Substitutions in a nanobody modelled against a Spirosoma DUF2147 protein

An isoleucine, flanked in sequence by an arginine and an aspartate, offered a hydrophobic side chain amid charged ones on a strand of the target, a DUF2147 domain-containing protein from Spirosoma.

Target sequence: MKSLSYRNKLWVVFLPFLLIGAKADQPADQLLGHWLFPSRGSSVNIFRIDNQYFVRVADVDQAGEKNFGLVKDAVIIRNLKYDGQVWSDGQLVHPKSGIKLSVEVSMTDPQAIDVIVYKGIKLLHRKFTMTRK

Starting nanobody: QWQLVESGGGLVQAGGSLRLSCTASGFTASSYLTGWYRQTAGNEREWVAFILPGDGTVYADSVKGRFTISRDNAKNTVYLQMNSLKPEDTAVYYCATLSPNNGPPDSWGQGTPVTVSS

The two are predicted to dock like this:
């Protein structure tokens, strides 16, 4: 620490430059918003609480209800965390079986995400692409 | 315009229970992600629990199984039932809504202090 008499007053002016114009737009926040299942009749809304991402069911078509047990407004994927490349460590409870599954999400196109749902090793997985609504 | 008013805080012994209330005015709480943050002295606010449109709920790991969030739509009020309280739950509890695109909360209450003594 510098002498108490010389204070930190000079450096303070430069530090705010990085923060002044920044709304906390993080690369991770590209995941936010509404996304369509491949059928395009079912959708989710992805939201954030602090640094964790959550997926809730928005629209549900007959296929989504019948084949996946989707229920409007249910939170189906919880606690995704961004590591600088992907959103990982998410958890899903399968609505029909009750089995807990792991979720990883990647984005290679701003308008499309790949969702991988698996148990244990990724060899036993389902993958599907969702498109931005 | 939009207002959130918290109540129900106080002093309680460890192991005890407390119920917080958050009454919204100027908007319909059930249309938004509404819930609770808390802040201990000298620390950043941390989220506690949220209830979603359509009654989905999410909880921070530190409170799962002990806290329950609920909503009374007729009273436009969100409740936080806090059971099995621990001294580390001591904080000022803030009701908040999150904006439609999950940005910073659009509204905060003034906070209700909770003290859990050992």
């Amino acid at each position: 620490m510098k002498s108490l008499s010389y204070r930190n007053k000079l450096w303070v002016v430069f530090l705010p430059f990085l923060l002044i114009g920044a709304k906390a737009d993080q690369p991770a926040d590209q995941l936010l918003g509404h996304w369509l299942f491949p059928s395009r009749g079912s959708s989710v809304n992805i939201f954030r609480i602090d640094n964790q991402y959550f997926v809730r069911v928005a629209d549900v078509d007959q296929a989504g209800e019948k084949n996946f047990g989707l229920v409007k407004d249910a939170v189906i994927i919880r606690n995704l965390k961004y590591d600088g490349q992907v959103w990982s460590d998410g958890q899903l409870v399968h609505p029909k079986s009750g089995i807990k599954l792991s979720v990883e999400v990647s984005m290679t196109d701003p308008q499309a995400i790949d969702v991988i749902v698996y148990k244990g090793i990724k060899l036993l997985h389902r993958k599907f692409t969702m498109t931005r609504k | 315009q939009w207002q959130l008013v918290e109540s129900g805080g106080g002093l309680v012994q460890a192991g005890g229970s407390l119920r917080l209330s958050c009454t919204a005015s100027g908007f319909t709480a059930s249309s938004y992600l509404t819930g609770w943050y808390r802040q201990t002295a000298g620390n950043e606010r941390e989220w506690v629990a949220f209830i979603l449109p359509g009654d989905g709920t999410v909880y921070a790991d530190s409170v799962k199984g002990r806290f329950t969030i609920s909503r009374d739509n007729a009273k436009n009020t969100v409740y936080l039932q806090m059971n099995s309280l621990k001294p580390e739950d001591t904080a000022v509890y803030y009701c908040a809504t999150l904006s439609p695109n999950n940005g910073p909360p659009d509204s905060w209450g003034q906070g209700t202090p909770v003290t859990v003594s050992s």

That isoleucine was target I49; each chain was numbered sequentially, with no antibody numbering scheme. Every structure and binding outcome here was predicted by computation, and none was measured. Each design was made from, and compared with, the best one so far, called the baseline.

The first design made V58I in the binder's CDR2. The starting nanobody had no reliable placement on the target, so the valine had no known partners. The substitution was predicted to be deleterious. Placement remained uncertain, leaving the cost of one extra carbon unexplained.

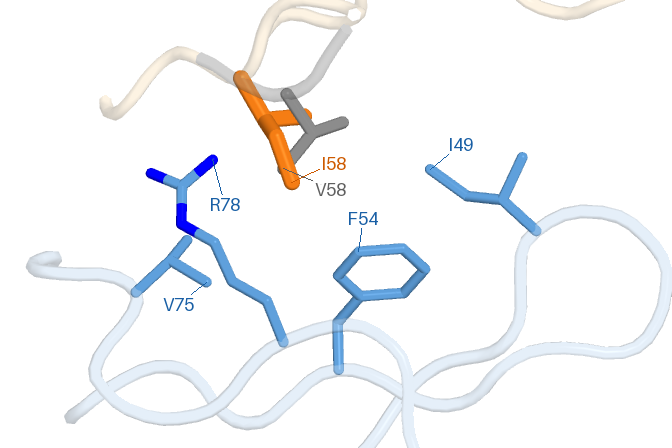
Binder V58I is shown with the old side chain in gray, the new one in orange, and target I49, F54, V75 and R78 in blue. Only one of the repeated predictions is pictured each time, with dashes for its possible hydrogen bonds; the description keeps to bonds found in a majority of the models.

V58Y replaced the same valine with a large aromatic residue. This too was predicted to be deleterious, with no dependable contacts to show why.

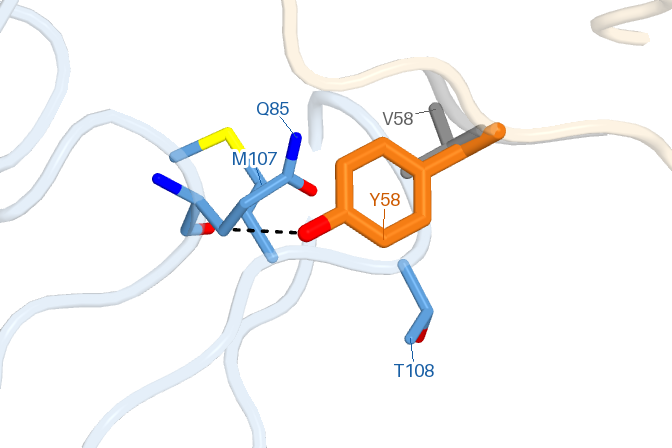
Binder V58Y is overlaid in the variant's pose, with target Q85, M107 and T108.

In CDR3, N102W exchanged an asparagine, its partners also unknown, for tryptophan. The predicted effect was deleterious. Bulk may have been unwelcome, but the complex was too uncertain to tell.

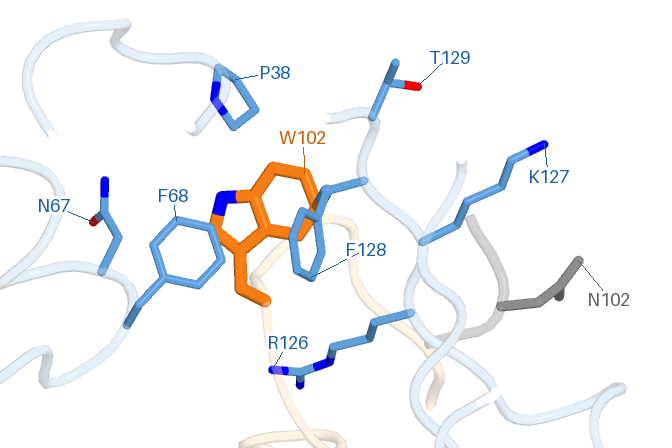
Binder N102W is overlaid in the variant's pose, with target residues including F68, R126 and F128.

G56K gave a long, positive side chain to a CDR2 glycine with no assignable contacts. It was predicted to be deleterious, and the still unsettled structure offered no reason.

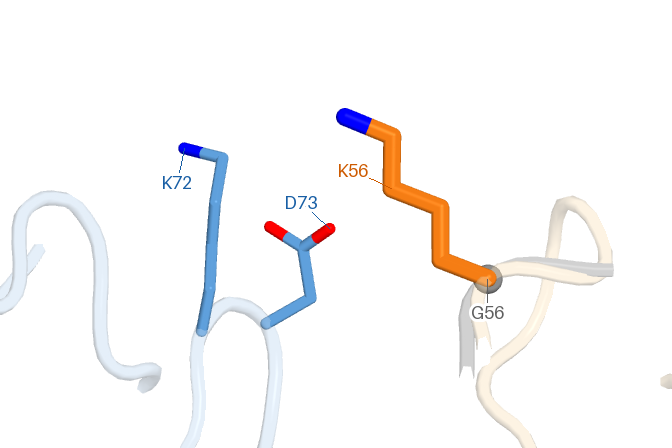
Binder G56K is overlaid in the variant's pose, with target K72 and D73.

P104T replaced a CDR3 proline whose contacts were likewise undefined. The substitution was predicted to be beneficial and entered the baseline. The binder could now be placed, with its T104 grazing target R48. So light a contact suggested that the gain came more from freeing the backbone of the proline ring.

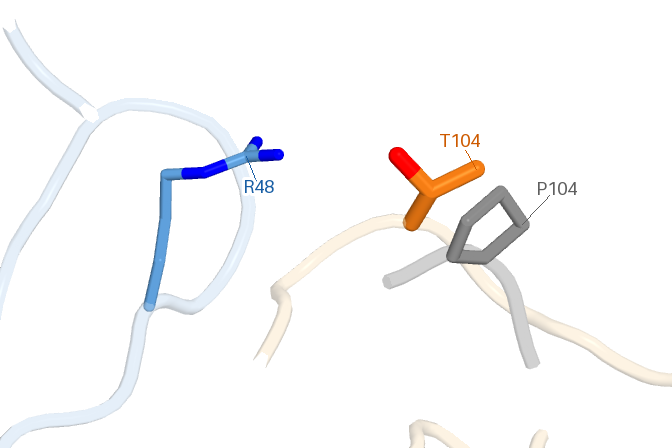
Binder P104T is shown beside target R48.

P53R changed a CDR2 proline that lightly touched target R56. It was predicted to be deleterious, and the placement became unreliable. Two arginines may have repelled each other, or this loop may have needed the proline's stiffness.

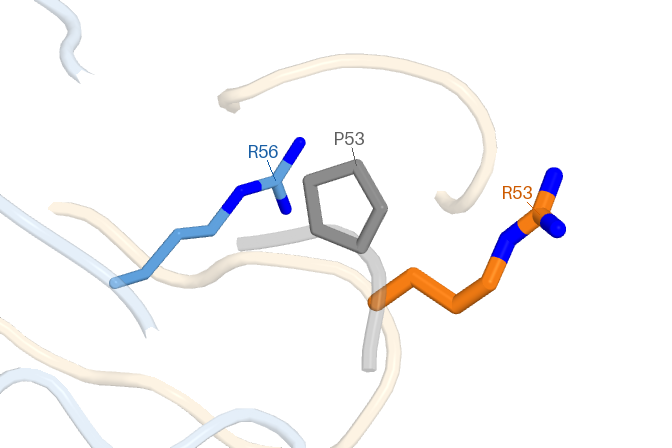
Binder P53R is laid onto the baseline pose beside target R56.

G103N altered a CDR3 glycine that brushed target R48, I49 and D50. The prediction was deleterious, and no clear binding arrangement remained. A backbone running so near the target may have left little room for a side chain.

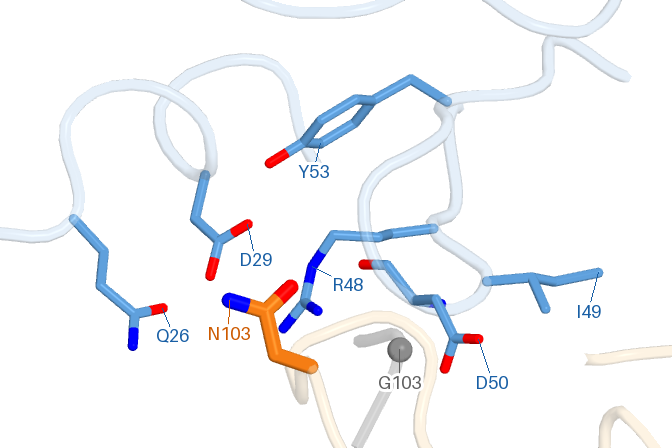
Binder G103N is laid onto the baseline pose, with target residues including R48, I49 and D50.

N102L put leucine in place of the binder asparagine, now seen in slight contact with target L32 and R48. It was predicted to be strongly deleterious. The binder lost its defined position, suggesting that a branched hydrophobic group suited this part of CDR3 poorly, despite the target leucine nearby.

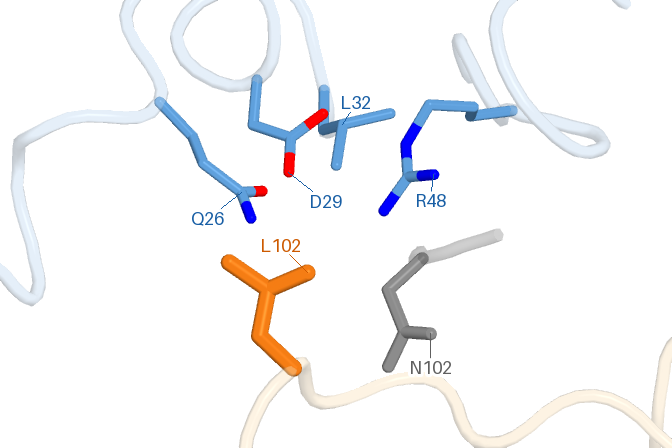
Binder N102L is laid onto the baseline pose, with target Q26, D29, L32 and R48.

Next door, N101R replaced an asparagine that only just reached target L32. This substitution was predicted to be neutral and was not kept. Arginine made the same faint contact, so its added length and charge apparently found little use.

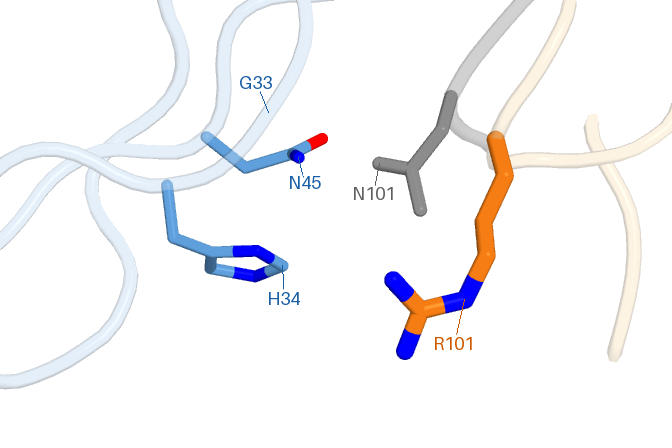
Binder N101R is shown with target G33, H34 and N45.

F50Q exchanged the CDR2 phenylalanine that rested against target I49 for glutamine. A strongly deleterious effect was predicted, and the binder could no longer be placed reliably. A flexible polar amide probably could not cover the isoleucine as the aromatic ring had.

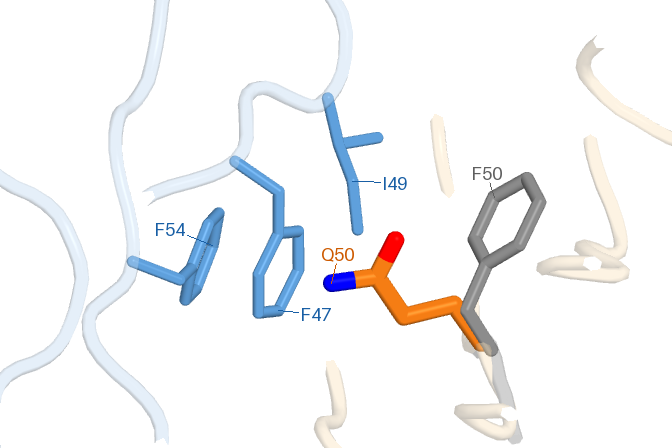
Binder F50Q is laid onto the baseline pose, with target F47, I49 and F54.

G103D put an acid at the binder glycine that skimmed target R48, I49 and D50. It was predicted to be deleterious, again leaving the complex uncertain. Since uncharged asparagine had fared similarly, losing glycine's small size or flexibility was a likelier cause than charge.

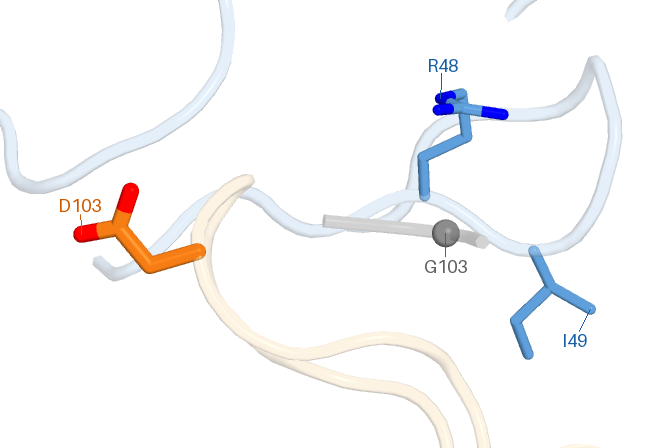
Binder G103D is laid onto the baseline pose, with target R48 and I49.

V58L revisited the CDR2 valine, which in this baseline nestled against target F54 and V75. The substitution was predicted to be strongly deleterious, and no trustworthy contacts remained. Isoleucine, tyrosine and leucine were all larger than valine, which pointed to a tight fit, although the first two were tried before the binder had a clear placement.

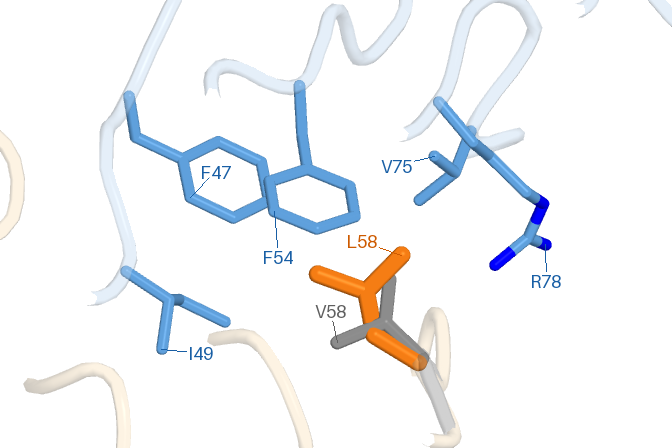
Binder V58L is laid onto the baseline pose, with target residues including F54 and V75.

N102G removed the CDR3 side chain at the position grazing target L32 and R48. It was predicted to be strongly beneficial and joined P104T in the baseline. The glycine itself only brushed target F47 and R48, but its neighbours, binder N101 and G103, each gained a main-chain hydrogen bond to the backbone of target R48. Glycine probably let the loop settle along the target strand, consistent with the poorer results for tryptophan and leucine.

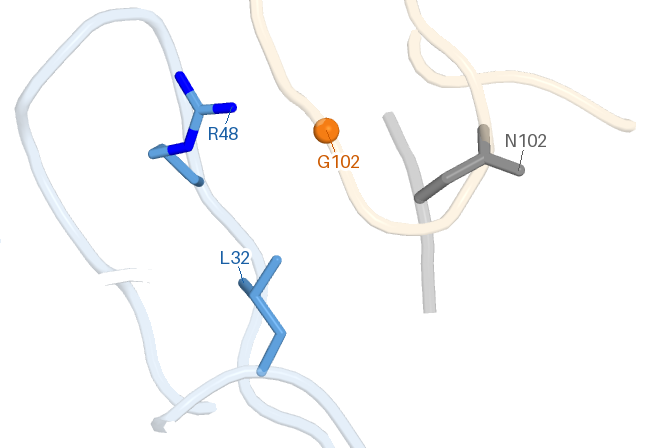
Binder N102G is shown with target L32 and R48.

N101Y changed the binder asparagine whose backbone now bonded to that of target R48. The outcome was predicted to be deleterious. Tyrosine kept that bond and lay against target H34, but the binder shifted. Accommodating the ring may have cost more across the interface than the new contact returned, a problem the flexible arginine could have avoided.

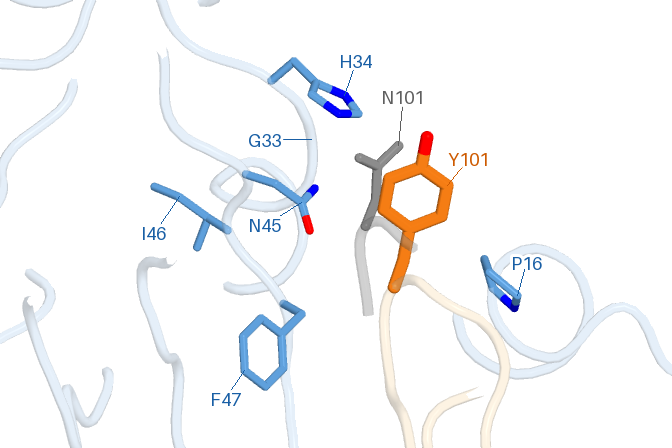
Binder N101Y is shown with target residues including H34, N45 and F47.

L52G stripped the side chain from a CDR2 leucine packed against target F47 and R56. This was predicted to be strongly deleterious. The binder adopted a different pose, in which the glycine scarcely reached target I49 and D50. The leucine's hydrophobic contact had probably helped fix the binder's orientation.

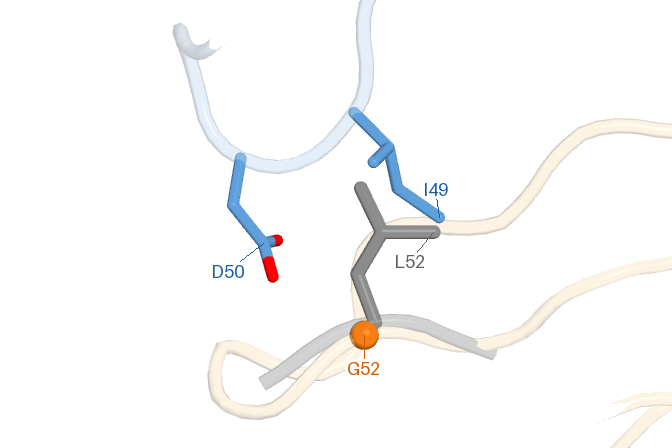
Binder L52G is overlaid in the variant's pose, with target I49 and D50.

D106V replaced a CDR3 aspartate that had no consistent partner on the target. The substitution was predicted to be beneficial and was kept. Valine found no steady partner either. Elsewhere, binder W47 gained packing against target D50, while binder L52 lost its packing against target R56 and binder G103 lost a backbone hydrogen bond with target D50. These mixed changes did not explain the gain, though an indirect effect on loop shape or charge was possible.

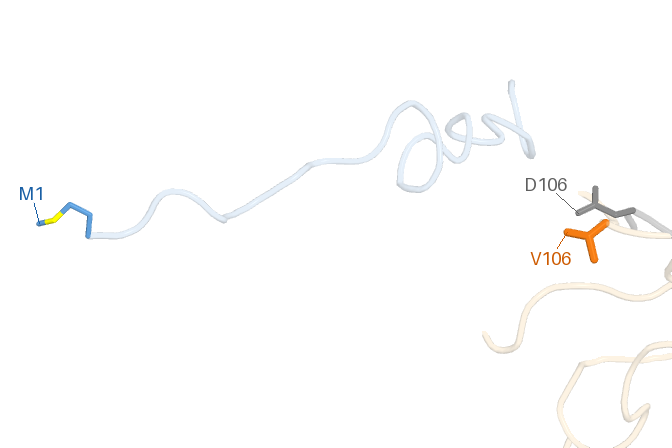
Binder D106V is shown with target M1.

The best design overall thus carried P104T, N102G and D106V. It was predicted to be far better than the start, with moderate confidence in its modelled interface.

Final nanobody: QWQLVESGGGLVQAGGSLRLSCTASGFTASSYLTGWYRQTAGNEREWVAFILPGDGTVYADSVKGRFTISRDNAKNTVYLQMNSLKPEDTAVYYCATLSPNGGTPVSWGQGTPVTVSS

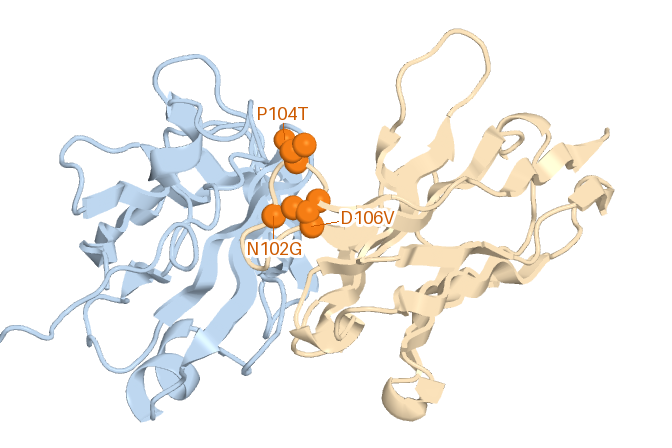
The whole complex is shown with the target in pale blue, the binder in pale orange, and the side chains that differ from the start as orange spheres.

For this target, the predictions favored hydrophobic cover for the strands around I49. Binder W47, F50 and L98 met that isoleucine, binder L33 and L52 met target F47, and binder V58 met target F54 and V75. Where tested, the preferred binder residues were aromatic phenylalanine at 50, leucine at 52 and compact valine at 58. Hydrogen bonds also joined binder Y37 to target D50, binder W47 to target Q52, and binder N101 to target N45. Binder K64 lay near the like-charged target R78, an untested possible weakness.

The predictions also favored a CDR3 able to pair its backbone with target R48, with glycines at binder 102 and 103, threonine over proline at 104, and valine over aspartate at 106. They disfavored side chains at either glycine, tyrosine at 101, anything larger than valine at 58, the basic residues tried at 53 and 56, and loss of the hydrophobic groups at 50 and 52.